# Antibody Fv variants against a ketosteroid isomerase-like protein

Target, a ketosteroid isomerase-like protein from Actinomycetes: MSSETRTDRFAAALHRMDEGDPAPLLEQFAEGATLQRPEKDASGAAQDPEAFWQQYRDVFSSLSTEFSAVREEGDLGVLEWTSTGTLTTGREVSYAGVSLLEFSGDEVERFATYYDTAAFVSPEA

Starting Fv, with heavy (HC) and light (LC) chains each numbered sequentially: VH: QVQLVQSGAEVKKPGSSVKVSCKASGYTSKFPNISWVRQAPGQGLEWMGRIDTYENEINYAQKFQGRVTITADKSTSTAYMELSSLRSEDTAVYYCARELSVLGLELLLLYWGQGTTVTVSS VL: QSVLTQPPSASGTPGQRVTISCSGSSSNIGSYGVNWYQQLPGTAPKLLIYDNNVRPRGVPDRFSGSKSGTSASLAISGLQSEDEADYYCAAAGGNGKYIVFGGGIKLTVL

In silico complex, binder last:
């Protein structure tokens, strides 16, 4: 009942990163891990967790994430979430997504996140 | 609050080089991506090139390829733009600017340095 | 010559609505969001509009932008004397690796 999964630890580390402490999150990635998020260019996964997360966070002046589901089956982790934040330009955004984790032992070997990019595009005037 | 502070004005002779610095302050963890833009007197803005400090990638405008060198020192949060073989047409105000790319759908210049006047006199 | 085309000047009187145009191609405005920069005399440019029509914090809502195909427009309603400045459109080019600017437009108030 009270056992914490690897996916639970990852979710907790994401909250630590939102509070300004990314170290618990970065420490979970295996050497050679791949990371992916929606981009205009689908050219590949980053292999530098620190650069990946810093580049993501640098577009925000604040970001907060809530999880509606945290699930783990075998070596697959799934996070369903909603994020709210303020871009460095001052625009407020709210968006939802799903993140997939592939584990090798206690380490994350692959991280892939998929979210609604329409939240970042202005409606037609 | 990110601020970009550039080095002071320079007067140069034709054929020499100039190296302009751009120091980022108020940035908490990583040095931002930087573009360099110049503006000759009475003229418009001209993009010169950029450095992507996350991907360690540099891109130059074709017009300046071979004469411009853009570098960064992440430990001091300072970017540099060096322009060689100066001509009178290189007299301009040189700006650095912090880039932001939201989802890769644009490349915008959010914060600008104060500008560095470079005068090339014969 | 600039990659994006803008008229060289425009003028208006206080309270009027002025529209400033910008024209490009499929490789820039047609593929990437349009940004607008305001440059007051003697100062560095300032981001005014990004992603076609989004105002950053601190930019009054009398500034608005739009894009159609390879053309973009900046509109200024309720024109004020402090709006006298040069205005530049810009967009990414070169597969998102370069920035291209318009030639700039000098807006004169009165």
């Amino acid at each position: 009942m009270s056992s914490e999964t690897r996916t639970d630890r990852f979710a907790a580390a994401l909250h630590r990163m939102d509070e300004g402490d990314p170290a618990p999150l970065l420490e979970q990635f295996a050497e050679g891990a791949t990371l992916q998020r929606p981009e205009k260019d689908a050219s590949g996964a980053a292999q530098d967790p620190e650069a990946f997360w810093q580049q993501y966070r640098d577009v925000f002046s604040s970001l907060s994430t809530e999880f509606s589901a945290v699930r783990e089956e075998g070596d697959l982790g799934v996070l369903e979430w909603t994020s709210t934040g303020t871009l460095t330009t001052g625009r407020e955004v709210s968006y939802a997504g799903v993140s997939l984790l592939e584990f090798s032992g206690d380490e994350v070997e692959r991280f892939a996140t998929y979210y609604d990019t329409a939240a970042f595009v202005s409606p037609e005037a | 609050q990110v601020q970009l502070v550039q080095s002071g004005a320079e007067v140069k002779k034709p054929g020499s080089s100039v190296k302009v610095s751009c120091k980022a302050s108020g940035y908490t963890s990583k040095f931002p991506n930087i573009s360099w833009v110049r503006q000759a007197p009475g003229q418009g803005l001209e993009w010169m090139g950029r450095i992507d400090t996350y991907e360690n990638e540099i891109n130059y405008a074709q017009k300046f390829q071979g004469r411009v060198t853009i570098t960064a020192d992440k430990s001091t949060s300072t970017a540099y733009m060096e322009l060689s073989s100066l001509r009178s047409e290189d007299t301009a105000v040189y700006y650095c600017a912090r880039e932001l790319s939201v989802l890769g759908l644009e490349l915008l210049l959010l914060y600008w340095g104060q500008g560095t006047t470079v005068t090339v006199s014969s | 010559q600039s990659v994006l085309t803008q008229p060289p000047s425009a003028s208006g009187t206080p309270g009027q609505r002025v529209t400033i145009s910008c024209s490009g191609s499929s490789s820039n405005i047609g593929s990437y969001g349009v940004n607008w920069y305001q440059q007051l005399p003697g100062t560095a440019p300032k981001l005014l509009i990004y992603d076609n029509n989004v105002r950053p914090r601190g930019v009054p809502d009398r500034f608005s932008g739009s894009k159609s195909g390879t053309s973009a427009s900046l509109a200024i309603s309720g024109l004020q004397s402090e709006d006298e400045a040069d205005y530049y459109c810009a967009a990414a080019g070169g597969n998102g690796k370069y920035i291209v600017f318009g030639g700039g437009i000098k807006l004169t108030v009165l």

All structures and binding effects below are predicted computationally, not measured.

## Trial 1

With HC leucine 100 to phenylalanine, HC leucine 110 to aspartate and LC tyrosine 50 to arginine, the predicted hold on the target loosens greatly. The original residues touch target Val59, Thr88 and Thr89, respectively, the tyrosine also hydrogen-bonding. The variant cannot be placed reliably; added bulk or charge may disrupt these uncharged contacts.

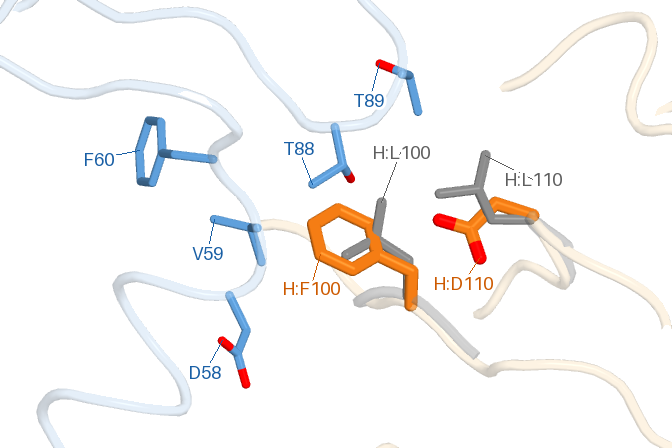
HC Leu100 to Phe and Leu110 to Asp, overlaid on the incumbent's pose near target Val59 and Thr88 (old side chains gray, new orange, target blue). Here and below, any dashes link polar atoms that lie close in one sampled model; the text follows the consensus of the predictions, so the two can differ.

## Trial 2

Consider HC tyrosine 54 to glutamate, HC leucine 110 to histidine and LC proline 56 to aspartate. Together they severely impair predicted binding. HC Tyr54 lies against target Gln54 and Gln55 and hydrogen-bonds to Asp58, which could repel glutamate. The other mutations replace nonpolar contacts with target Thr88 and Thr89. No dependable pose emerges.

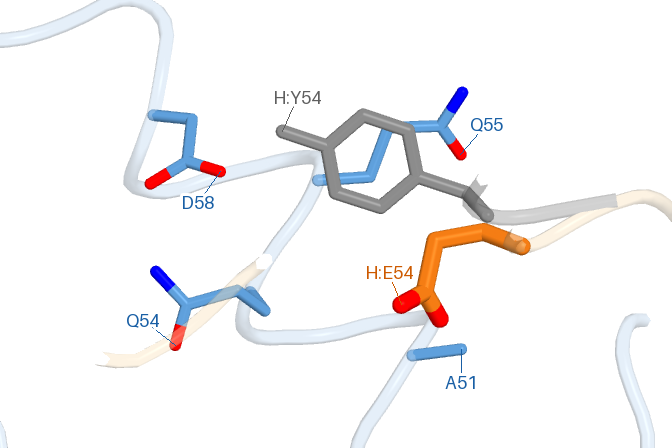
HC Tyr54 to Glu, overlaid on the incumbent's pose near target Gln54, Gln55 and Asp58.

## Trial 3

With HC glutamate 55 to threonine and leucine 103 to aspartate, the modelled grip is far worse. HC Glu55 only grazes target Gln55, whereas Leu103 in CDR-H3 rests against target Thr117 and Phe120. Burying a carboxylate there is probably costly, although the variant's placement is uncertain.

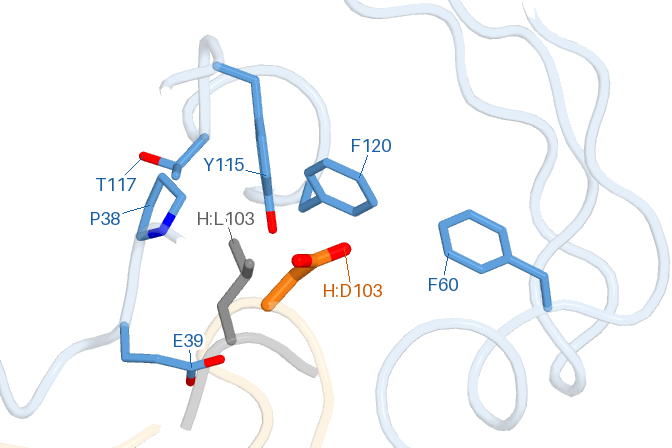
HC Leu103 to Asp, overlaid on the incumbent's pose near target Thr117 and Phe120.

## Trial 4

With HC tyrosine 27 to asparagine and leucine 103 to valine, the computed hold weakens sharply. Both side chains shorten, so asparagine may miss the tyrosine's hydrogen bond to target Asp58, and valine may fall short of target Phe120. The model is too uncertain to confirm either.

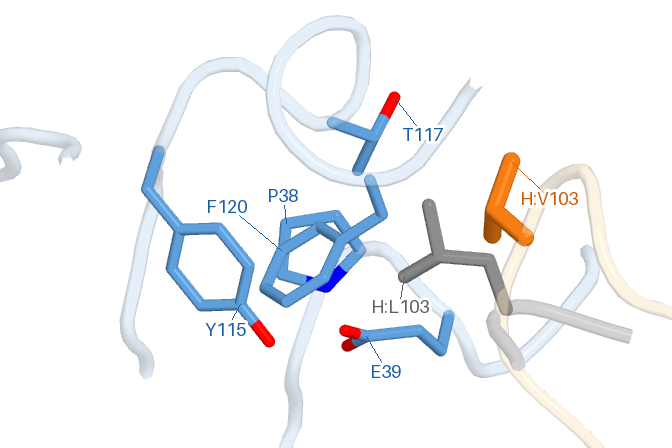
HC Leu103 to Val, near target Thr117 and Phe120.

## Trial 5

Consider HC tyrosine 54 to lysine and LC asparagine 53 to arginine. The pair greatly harms predicted binding, leaving the pose unresolved. Lysine could complement target Asp58 but lacks the ring that lies along that helix. Arginine may be too long to reproduce the asparagine's hydrogen bonds to target Ser122 and the Pro123 backbone.

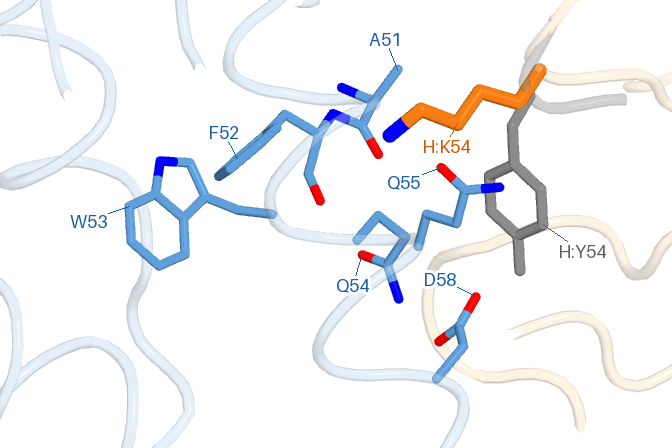
HC Tyr54 to Lys, overlaid on the incumbent's pose near target Gln54, Gln55 and Asp58.

## Trial 6

With HC tyrosine 27 to asparagine, glutamate 55 to tyrosine and arginine 98 to tyrosine, the Fv is predicted to grip worse. In the incumbent, HC Tyr27 hydrogen-bonds to target Asp58 and HC Arg98 to its backbone, while HC Glu55 is peripheral. Replacing both donors may be responsible, but no reliable pose shows this.

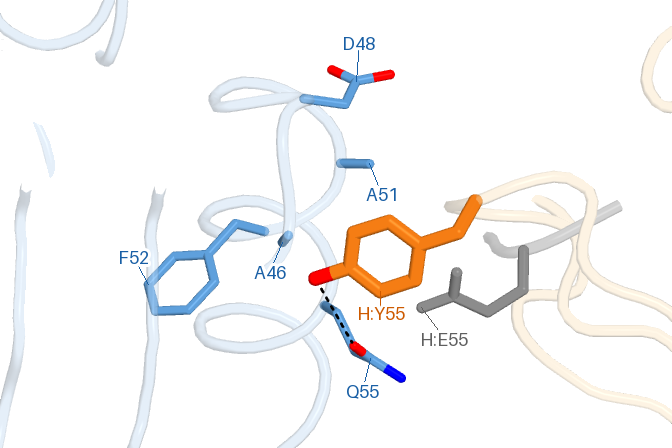
HC Glu55 to Tyr, near target Ala46, Ala51 and Gln55.

## Trial 7

With HC valine 102 to isoleucine and leucine 108 to isoleucine, the predicted hold tightens greatly. HC Val102 touches target Phe120; isoleucine, one carbon larger, also reaches target Val59 and Leu87. Better filling of this hydrophobic patch is plausible, as HC position 108 makes no steady contact either way, but neither mutation is isolated.

Elsewhere, HC Glu55 gains hydrogen bonds to the backbone of target Gly44 and Ala45, and LC Asn53 loses its bond to target Pro123. This variant becomes the incumbent.

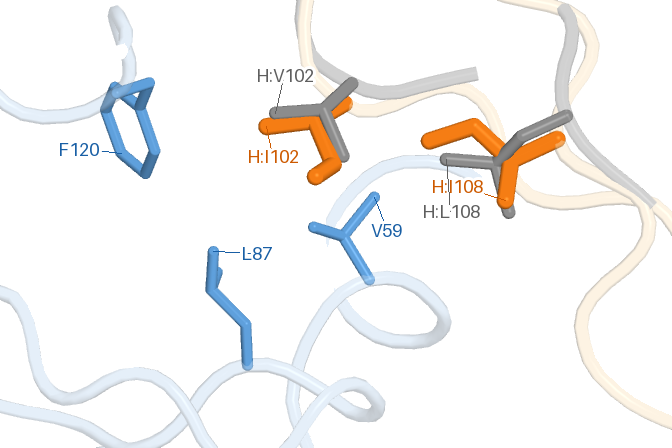
HC Val102 to Ile and Leu108 to Ile, with target Val59, Leu87 and Phe120.

## Trial 8

Consider HC tyrosine 27 to asparagine and glutamate 55 to tyrosine. They reduce predicted binding. HC position 27 has no stable contact in either design. HC Tyr55 leans on target Ala46 and Ala51, giving up the glutamate's bonds to Gly44 and Ala45, which may help orient the Fv. The pose shifts, parting HC Leu103 from target Thr117 and HC Leu110 from target Thr88.

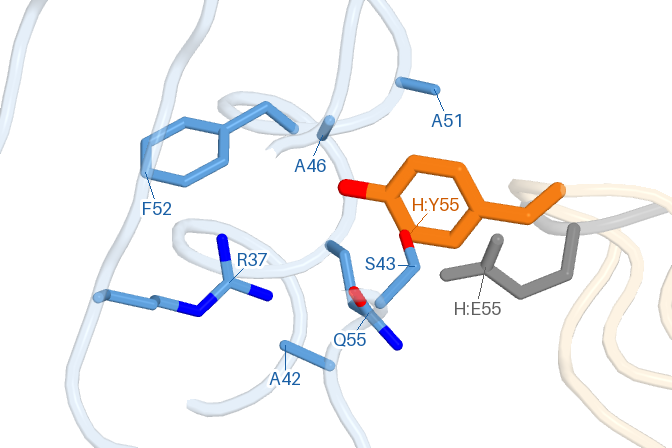
HC Glu55 to Tyr, near target Ala46 and Ala51.

## Trial 9

With HC tyrosine 27 to arginine, HC arginine 98 to tyrosine and LC valine 54 to glutamate, the modelled grip improves. Where valine simply touches target Ser122, LC Glu54 hydrogen-bonds to its side chain and backbone and forms a salt bridge with target Arg91. HC Arg27 bonds to the backbone of target Ser61, and HC Glu55 pairs with target Lys40.

These polar gains may outweigh the lost backbone bond to target Asp58, which HC Tyr98 only brushes. All three mutations are carried forward.

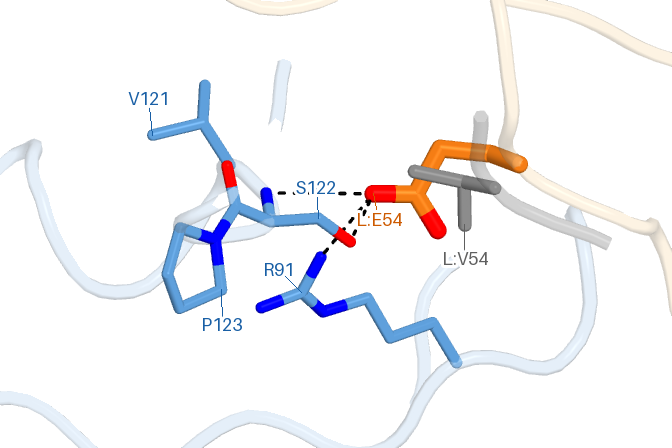
LC Val54 to Glu, near target Arg91 and Ser122.

## Trial 10

With HC phenylalanine 31 to glycine and isoleucine 102 to phenylalanine, the computed hold loosens. HC Phe102 extends beyond target Phe120 to Glu39, Tyr56, Val59 and Phe60, but glycine forfeits the CDR-H1 packing against target Glu50, Ala51 and Gln54. That loss, or a more flexible loop, may outweigh the added contacts.

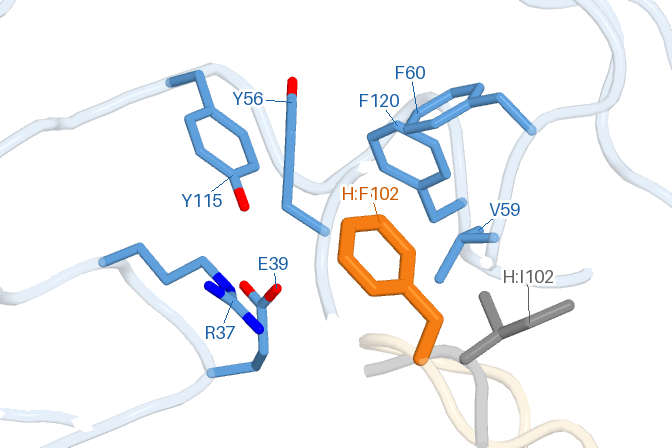
HC Ile102 to Phe, near target Tyr56, Val59, Phe60 and Phe120.

## Trial 11

Consider HC phenylalanine 31 to leucine, HC leucine 107 to glycine and LC proline 56 to leucine. Predicted binding suffers heavily. LC Leu56 meets target Thr89 more fully than proline does, but HC Leu31 loses the ring's contacts with the target helix. HC position 107 has no steady contact, yet glycine there may loosen CDR-H3, whose Leu103 leaves target Phe120.

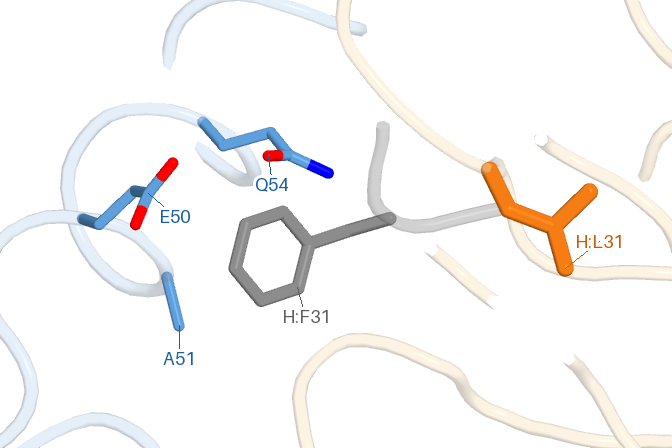
HC Phe31 to Leu, near target Glu50, Ala51 and Gln54.

## Trial 12

With HC arginine 27 to tyrosine, HC isoleucine 108 to leucine and LC aspartate 51 to valine, the Fv is predicted to grip better. HC Tyr27 trades the arginine's bond to target Ser61 for packing and a hydrogen bond at Asp58. LC Val51 settles against target Val121, which aspartate scarcely reaches, plausibly a better hydrophobic match.

HC position 108 still lacks steady contact, while HC Ile102 regains target Val59 and Leu87 and HC Leu103 adds target Val121. This variant becomes the incumbent.

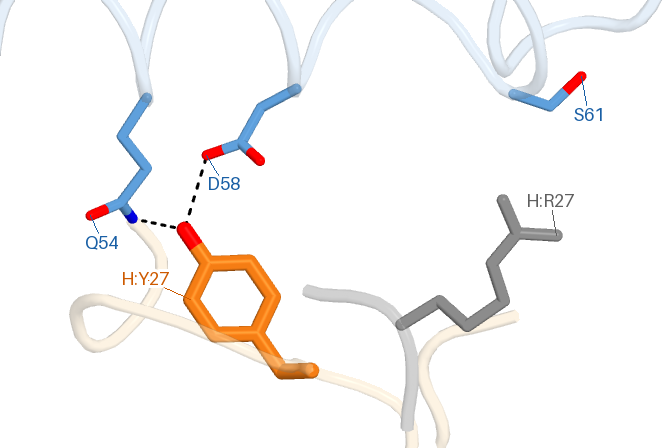
HC Arg27 to Tyr, near target Gln54, Asp58 and Ser61.

## Trial 13

With HC tyrosine 27 to leucine, HC serine 29 to histidine and LC glutamate 54 to leucine, the expected hold weakens. LC Leu54 still touches target Val121 but cannot keep the polar bonds to Arg91 and Ser122, and HC Leu27 loses target Asp58. HC His29 retains the serine's bond to target Gln54 and adds one to Asp58, apparently without compensating.

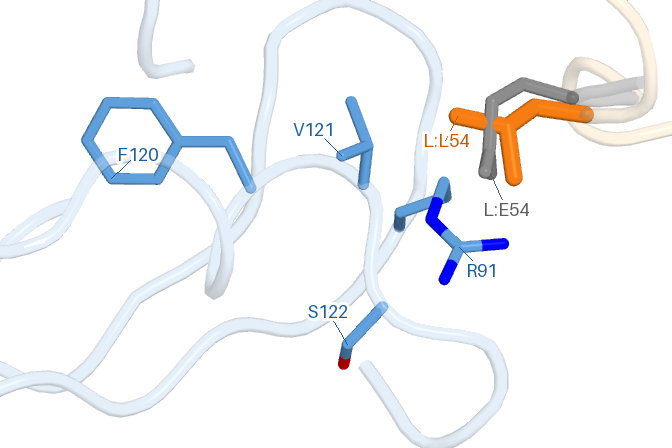
LC Glu54 to Leu, near target Arg91, Val121 and Ser122.

## Trial 14

Consider HC tyrosine 54 to arginine, tyrosine 98 to valine and isoleucine 102 to threonine. They strongly reduce predicted binding, and no trustworthy pose remains. HC Tyr98 only skims target Asp58, so likelier causes are the loss of the HC Tyr54 ring from the target helix and a polar threonine facing target Val59, Leu87 and Phe120.

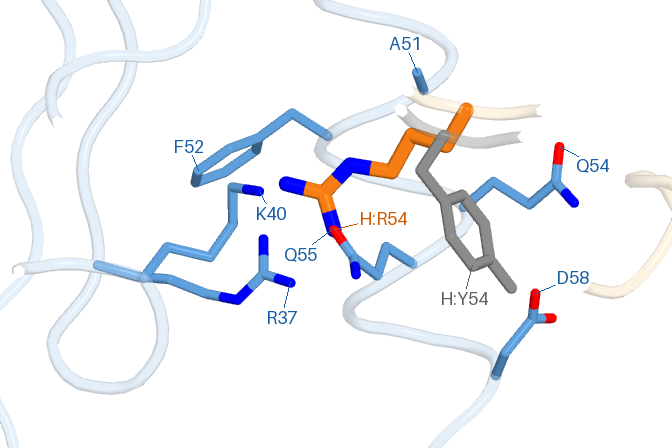
HC Tyr54 to Arg, overlaid on the incumbent's pose near target Gln54, Gln55 and Asp58.

## What the predictions favor

The best design comes from trial 12: VH: QVQLVQSGAEVKKPGSSVKVSCKASGYTSKFPNISWVRQAPGQGLEWMGRIDTYENEINYAQKFQGRVTITADKSTSTAYMELSSLRSEDTAVYYCAYELSILGLELLLLYWGQGTTVTVSS VL: QSVLTQPPSASGTPGQRVTISCSGSSSNIGSYGVNWYQQLPGTAPKLLIYVNNERPRGVPDRFSGSKSGTSASLAISGLQSEDEADYYCAAAGGNGKYIVFGGGIKLTVL

It differs from the start by HC Tyr98, HC Ile102, LC Val51 and LC Glu54, and is predicted to bind far better, with a confidently modelled interface.

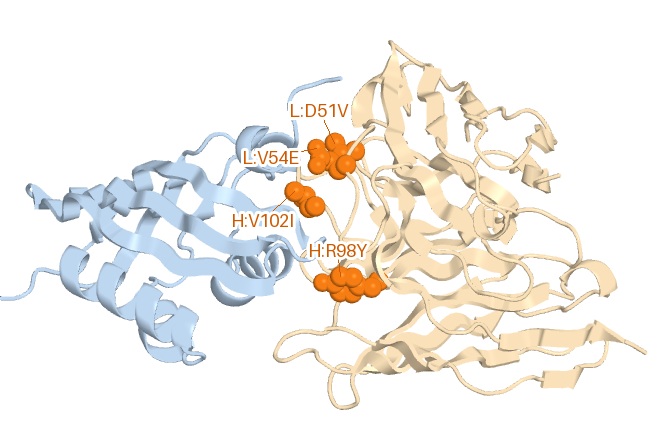
The final complex, with the target pale blue, the binder pale orange and side chains differing from the start as orange spheres.

The predictions favor an aliphatic CDR-H3: HC Ile102 against target Val59, Leu87 and Phe120, supported by HC Leu100, Leu103 and Leu110. Along the target helix bearing Gln54 and Asp58, they favor aromatic residues, with HC Phe31 packing and HC Tyr27 and Tyr54 donating hydrogen bonds.

Acidic side chains suit positions with basic partners, LC Glu54 facing target Arg91 and HC Glu55 facing target Lys40. Nonpolar LC Val51 matches target Val121, while LC Tyr50 and the LC Arg57 backbone hold target Thr89.

The predictions disfavor polar or charged replacements at the hydrophobic CDR-H3 contacts, loss of the ring at HC position 31 or 54, and removal of either glutamate. Because every trial combines mutations, these preferences for individual positions remain inferences.